The target is leucine--tRNA ligase from a Gammaproteobacteria bacterium, the enzyme that attaches leucine to its tRNA. The sequence used here may represent just one domain.

Target sequence: MWNQLGNQNIIIDVEWPEADESLLEKKSIEIAIQINGKLRGQITVDSNLPQIEIEKIAKEQENIRKYIEGKDTKKIIYIDKKLLNFVI

The starting design, an 88-residue minibinder: SSSSSDEETERVVALGVAAIVAAIESSEDEDEFDTLLPNFTREQVDRVVRRVLARVPGVEIEVEPVGPGADGEGLYKFKLKVRKRRSS

The site consists mostly of strands. It offers hydrophobic side chains (Ile77, Ile79, Leu83, Val87), polar ones (Gln34, Asn85), several lysines and a loop at Asn36 and Gly37. At the outset, the binder's first helix lays Val12 and Leu15 against the isoleucines, while its first strand makes backbone hydrogen bonds to the target's Gln34 and Lys82.

All structures here are computed, and so is every verdict on whether a replacement helps, harms or maintains binding. Each candidate is made from the template, the best design so far, and compared with it.

What happens with p.Ala22Phe in the first helix and p.Gly67Phe in the second strand? By the model, binding is about as likely as before, so the template stays. Phe22 reaches the target's Asn36 and Val87, and Phe67 meets its Lys82. However, the binder shifts and its Leu15 leaves both isoleucines, which may cancel the gains.

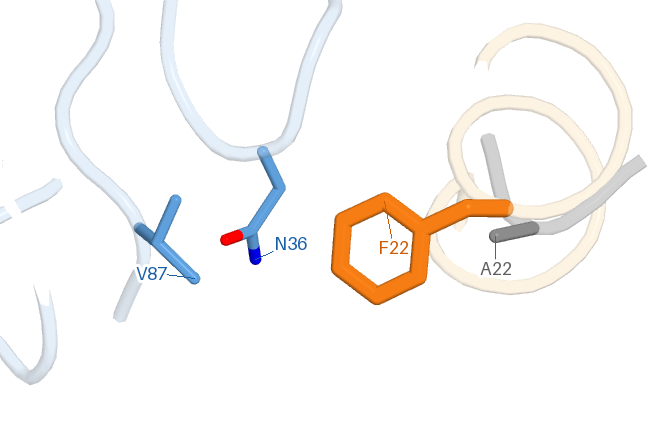
p.Ala22Phe near target Asn36 and Val87, with the old binder laid onto the new pose, the old side chain gray, the new one orange and target residues blue. The close-ups each come from a single predicted structure, whose polar contacts are dashed; the text follows the consensus of the predictions, so the two can differ.

How do p.Ala19Asn and p.Ala22Ile, a helical turn apart, fare? The model finds this candidate more likely to bind, and it becomes the template. Both alanines only grazed the target. Asn19 now hydrogen bonds to the target's Gln34 and Asn85, and Ile22 rests against its Ile77 and Val87. Filling that space probably helps, though the credit cannot be divided.

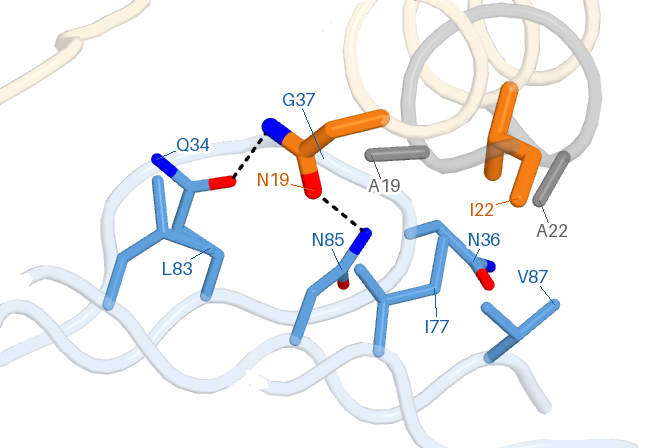
p.Ala19Asn and p.Ala22Ile among target Gln34, Ile77, Asn85 and Val87.

What about p.Ala18Glu and p.Asn19Val in the helix, with p.Glu30Gly in the first strand? Binding becomes more likely by the model, and all three are carried forward. Glu18 forms a salt bridge with the target's Lys75 and leans on Ile77. Val19 trades hydrogen bonds for packing against Ile77 and Asn85. Gly30 gives up a salt bridge to the target's Lys38, which the binder's Ser27 now hydrogen bonds. The new charge pair and nonpolar contact plausibly outweigh the losses.

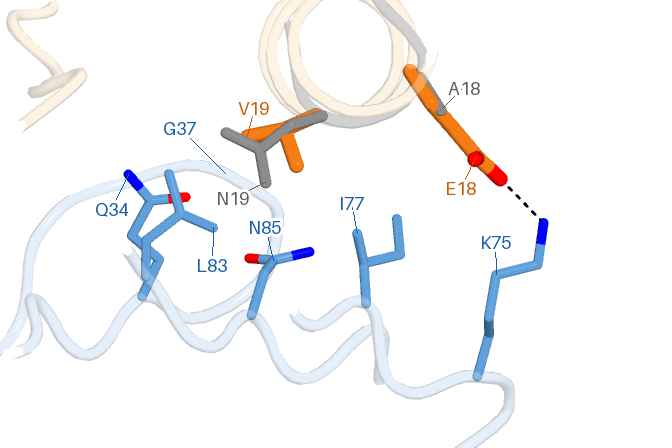
p.Asn19Val and p.Ala18Glu beside target Lys75, Ile77 and Asn85.

Where does p.Val19Ile lead when joined by p.Thr35Ser and p.Pro38Leu in the first strand? The candidate is less likely to bind, by the model, and is set aside. Ile19 adds contact with the target's Gly37 and Leu83, but Ser35 loses threonine's hydrogen bond to Gln34. Leu38 leaves the target's Lys82 and Leu83 for Glu30 and Ile31. These mixed changes identify no single culprit.

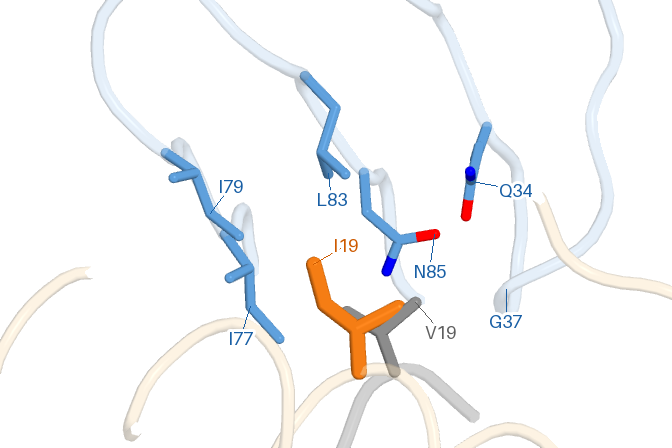
p.Val19Ile near target Gly37, Ile77, Leu83 and Asn85.

And p.Val12Asn, p.Glu18Arg and p.Phe40Tyr? The model makes binding far less likely, so the template holds. Arg18 puts a positive charge beside the target's Lys75, where the salt bridge was. Asn12 and Tyr40 both lose the contact their predecessors had with its Lys82. Repulsion and lost packing probably add up.

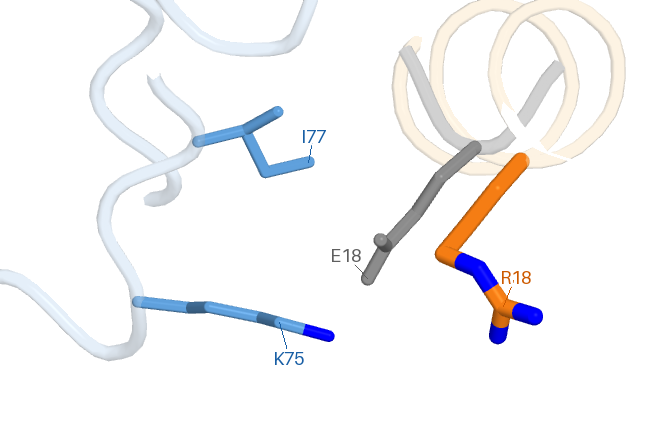
p.Glu18Arg next to target Lys75 and Ile77.

What follows from p.Val19Tyr with p.Leu36Ile in the first strand? This pair is less likely to bind in the model and is dropped. Tyr19 touches more of the target, including Gly37 and Leu83, and Ile36 keeps leucine's contacts. Yet the binder's Pro38 loses the target's Ala32, and its Asn39 loses a hydrogen bond to the Lys81 backbone. The large ring may be nudging the strand out of place.

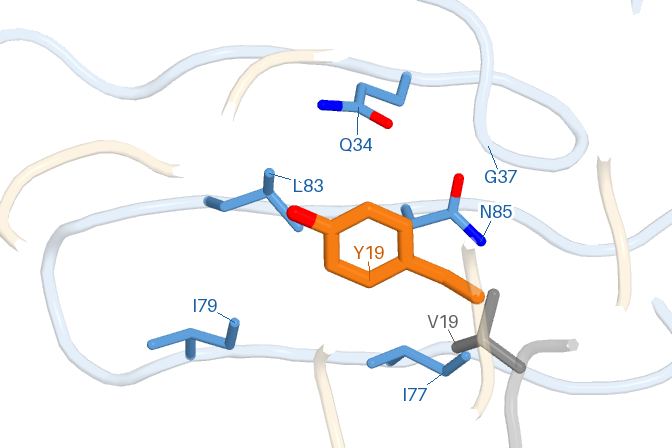
p.Val19Tyr among target Gly37, Ile77, Leu83 and Asn85.

How does the model judge p.Ile22Val with p.Leu36Lys? It considers binding less likely, and neither is kept. Val22 still reaches the target's Asn36 and Val87, with a smaller side chain. Lys36 keeps the backbone hydrogen bond to Gln34 but no longer lies against the target's Leu39. Thinner hydrophobic contact is a reasonable explanation.

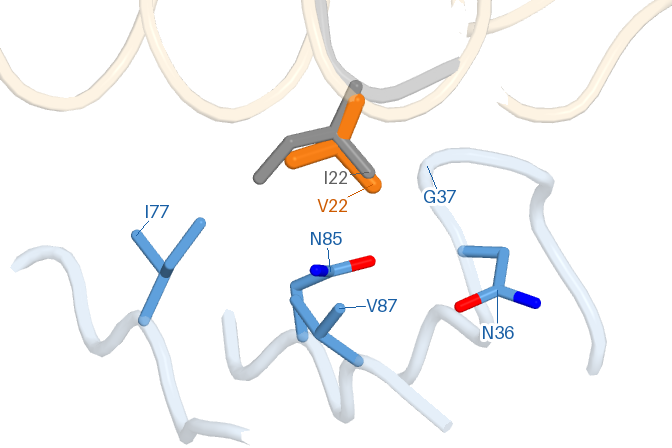
p.Ile22Val near target Asn36 and Val87.

What of p.Ala23Val in the helix with p.Leu36Glu? Again the template stays, the candidate being less likely to bind by the model. Val23 sits against the target's Gly37 as alanine did, while the binder's Ser27 loses its bond to Lys38. Glu36, like lysine, abandons the target's Leu39, suggesting that this neighbor prefers a nonpolar partner to either charge.

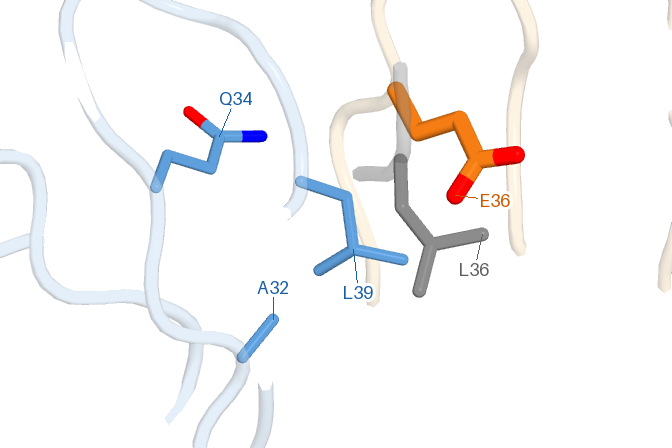
p.Leu36Glu beside target Ala32, Gln34 and Leu39.

What comes of p.Leu15Tyr, p.Gly16Phe and p.Glu18Phe, all in the first helix? Modelled binding is far less likely, and the candidate is discarded. It cannot be placed reliably, so its contacts are unknown. In the template, Leu15 and Gly16 face the target's Ile79 and Glu18 pairs with Lys75. The rings may crowd this surface, and phenylalanine cannot make the salt bridge.

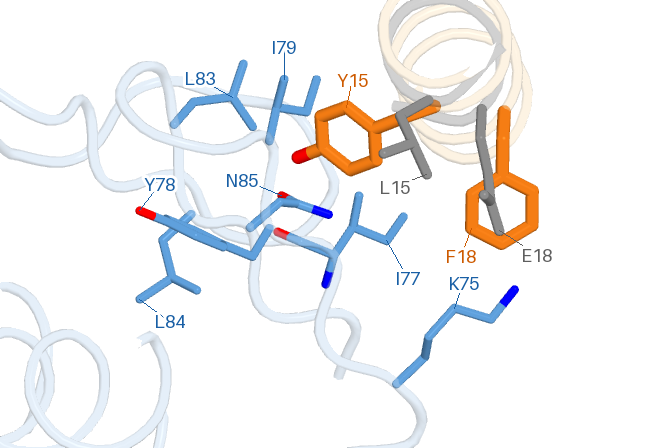
p.Leu15Tyr and p.Glu18Phe near target Lys75, Ile77 and Ile79, with the candidate laid onto the template's pose.

Does anything change with p.Val19Ser and, in the second helix, p.Leu53Arg? The candidate is less likely to bind, by the model, and goes no further. Ser19 hydrogen bonds to the target's Asn85 but gives up valine's packing there and on Ile77. Position 53 has no lasting target contact in either form. The loss at 19 seems the simpler explanation, though an effect on the binder's fold is possible.

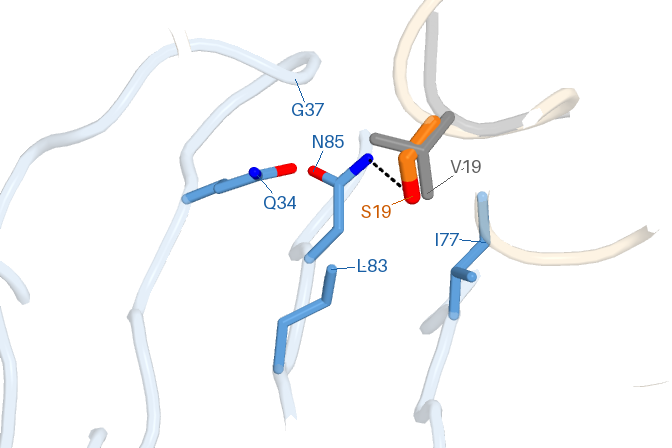
p.Val19Ser near target Ile77 and Asn85.

How do p.Val12Asp and p.Ala23Trp turn out together? By the model they leave the binder far less likely to bind, and both are rejected. Asp12 replaces packing on the target's Lys82 with a salt bridge. Trp23 still meets Gly37, but the binder's Ser27 and Asn39 lose hydrogen bonds to Lys38 and Lys81. Tryptophan may be too bulky beside the loop, and a new salt bridge is no guarantee of improvement.

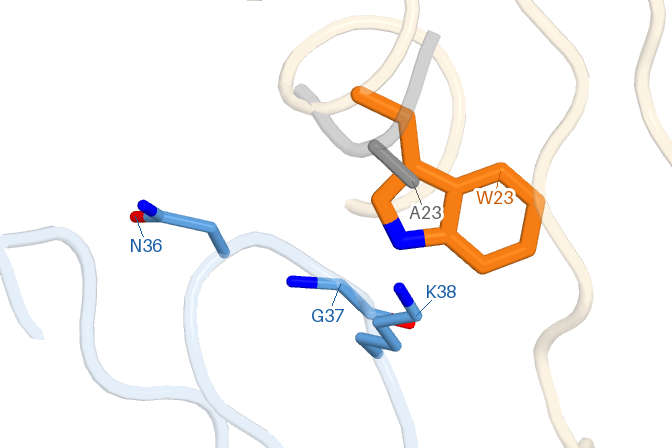
p.Ala23Trp against target Asn36, Gly37 and Lys38.

What is the effect of p.Ile22Ala, p.Ala23Glu and p.Pro38Val? The chance of binding falls sharply in the model, leaving the template in place. Ala22 no longer reaches the target's Asn36 or Val87, and Val38 retains Ala32 but loses Lys82 and Leu83. Glu23 stays against Gly37, while the binder shifts and its Ser27 and Phe33 let go of Lys38. Lost packing and crowding at the loop could both contribute.

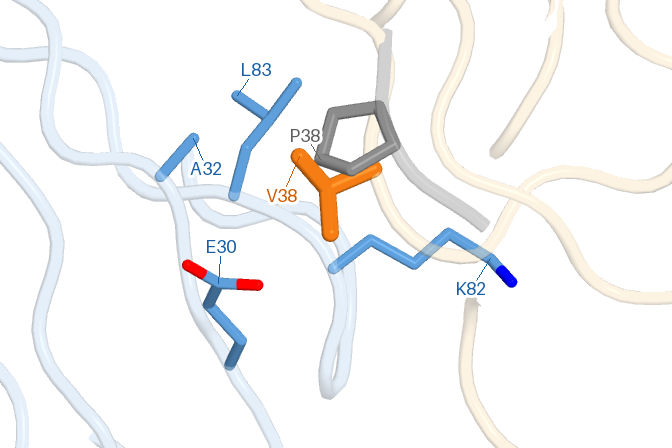
p.Pro38Val near target Ala32, Lys82 and Leu83.

And if the helix takes p.Val12Ile, p.Leu15Tyr and p.Glu18Trp? The model rates binding far less likely, so none is adopted. No dependable arrangement of the complex emerges. As with the earlier aromatic candidate, tyrosine replaces the leucine facing the target's Ile79 and a ring displaces the partner of Lys75. Either shared feature could be responsible.

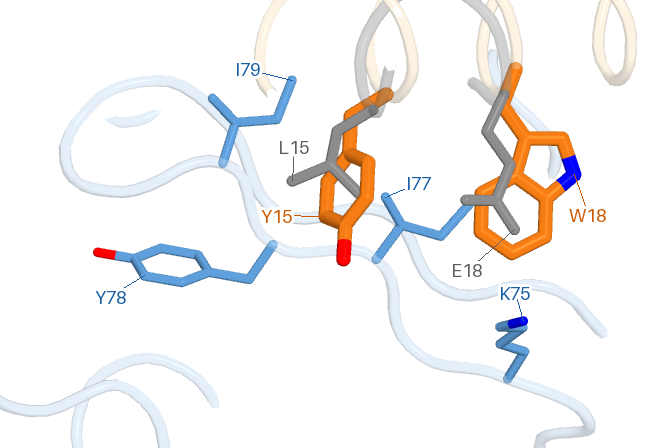
p.Leu15Tyr and p.Glu18Trp near target Lys75, Ile77 and Ile79.

What do p.Ser4Ala, p.Ala23Gly and p.Ser26Asp in the helix do alongside p.Pro38Leu? They give a candidate that is more likely to bind, by the model, and it becomes the template. Where serine only brushed the target, Asp26 hydrogen bonds to Asn36 and engages Lys38 through a salt bridge and a backbone hydrogen bond. Gly23 just skims that loop and may let the helix settle closer. Leu38 again moves onto the target's Glu30 and Ile31, keeping Ala32, and the binder's Asp34 gains a backbone pairing with Leu39. Ala4 stays clear of the target. Asp26 looks important, but it is never tested alone.

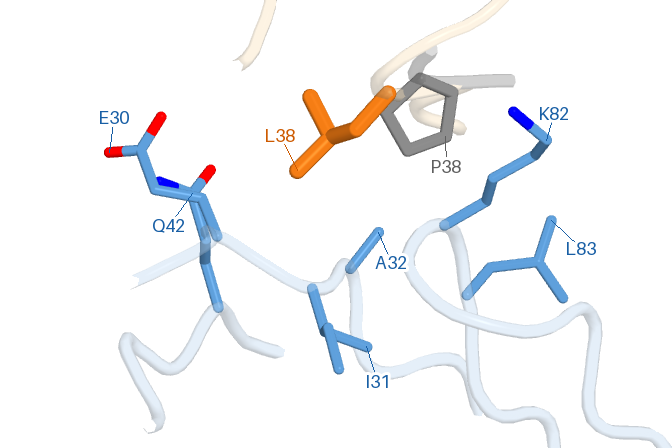
p.Pro38Leu beside target Glu30, Ile31 and Ala32.

Where do p.Gly16Ala and p.Thr35Ser leave things? Modelled binding is about as likely as before, and the template is retained. Ala16, like glycine, scarcely reaches the target's Ile79. Ser35 keeps the hydrogen bond to Gln34 but loses the one to Gly37's backbone. Small gains and losses elsewhere appear to balance.

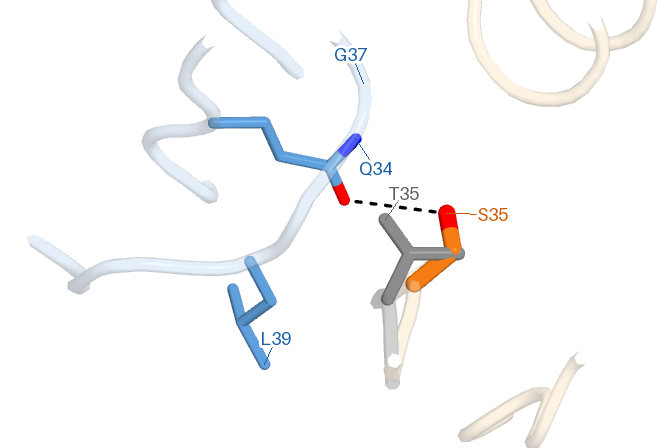
p.Thr35Ser near target Gln34, Gly37 and Leu39.

What about the loop replacements p.Ser27Ala, p.Asp71Pro and p.Gly72Asp, with p.Lys77Pro in the third strand? This set is less likely to bind according to the model, and is not kept. Ala27 lacks the hydroxyl that bonded to the target's Lys38, and the binder's Asp26 loses part of its grip there. Pro77 forfeits a salt bridge with the target's Glu30 and may distort its own strand. Positions 71 and 72 have no steady target contact before or after.

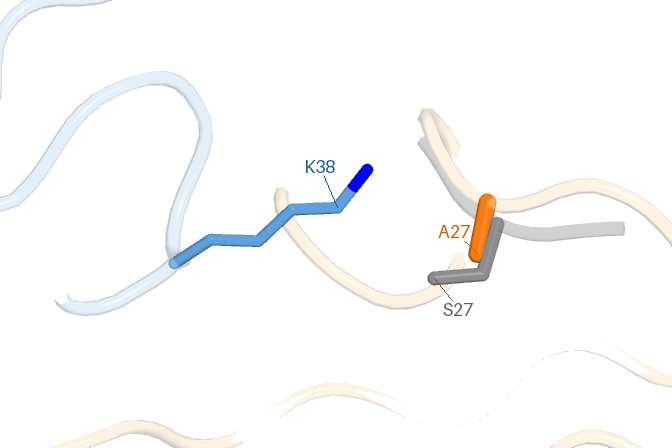
p.Ser27Ala next to target Lys38.

How does a candidate with p.Val19Gln, p.Gly23Glu and p.Thr35His fare? It is far less likely to bind by the model, so the template stands. Its position on the target is too uncertain for contacts to be read. In the template, Val19 lies on the target's Ile77, Leu83 and Asn85, Gly23 adjoins the loop, and Thr35 bonds to Gln34 and Gly37. Larger polar side chains may not fit these close quarters.

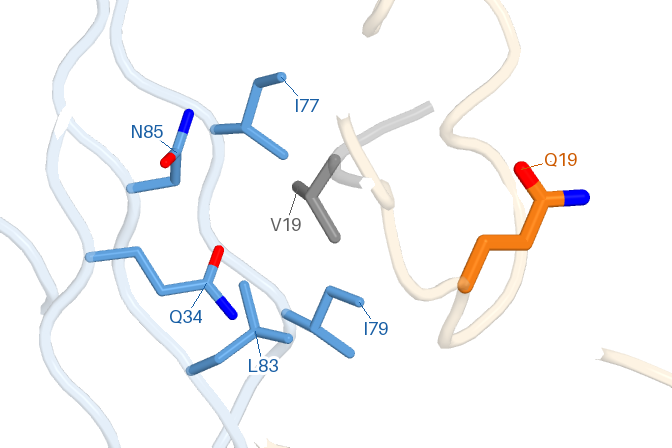
p.Val19Gln near target Ile77, Leu83 and Asn85, with the candidate laid onto the template's pose.

What happens with p.Val12Ile and p.Val19Ile? The model sees about the same likelihood of binding, and the template is unchanged. Ile12 keeps the target's Lys82 but loses Ile79, while Ile19 adds Gly37 to valine's contacts. Isoleucine at 19, serine at 35 and leucine at 38 have now each appeared without apparent harm, so their earlier joint setback may reflect the combination or the older template.

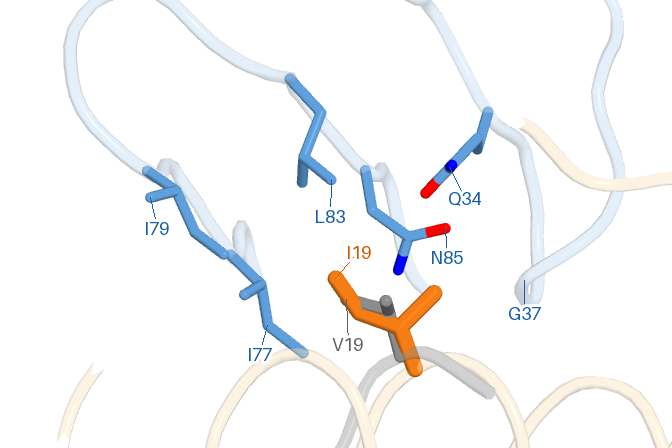
p.Val19Ile among target Gly37, Ile77, Leu83 and Asn85.

The best design overall carries p.Ser4Ala, p.Ala18Glu, p.Ala19Val, p.Ala22Ile, p.Ala23Gly, p.Ser26Asp, p.Glu30Gly and p.Pro38Leu relative to the start. By the model it is far more likely to bind than the starting design, and its interface is predicted with confidence.

Final sequence: SSSASDEETERVVALGVEVIVIGIEDSEDGDEFDTLLLNFTREQVDRVVRRVLARVPGVEIEVEPVGPGADGEGLYKFKLKVRKRRSS

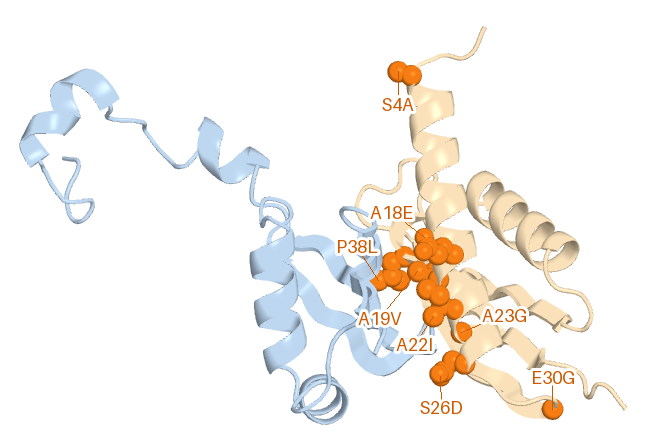
The whole final complex, with the target pale blue, the binder pale orange and side chains that differ from the start as orange spheres.

What, then, does this target want from a binder? The predictions favor a helix with medium-sized aliphatic side chains: Val12 and Leu15 by the target's Ile79, valine or isoleucine at 19 over Ile77, Leu83 and Asn85, and Ile22 by Val87. They favor acidic partners for the target's lysines, with Glu18 at Lys75 and Asp26, supported by Ser27, at Lys38. Position 23, facing the target's Gly37, does best when tiny.

Alongside the helix, they favor a strand that pairs with the target's backbone, with a hydroxyl at 35 for Gln34, Leu36 against Leu39, Leu38 by Ala32 and Phe40 against Lys82. The binder's Lys77 adds a salt bridge to the target's Glu30.

The predictions disfavor aromatic rings at binder positions 15 and 18, a positive charge at 18, tyrosine, serine or glutamine at 19, bulk at 23, polar residues at 12 and charges at 36. Since every candidate combines replacements, these preferences are inferences from the pattern as a whole.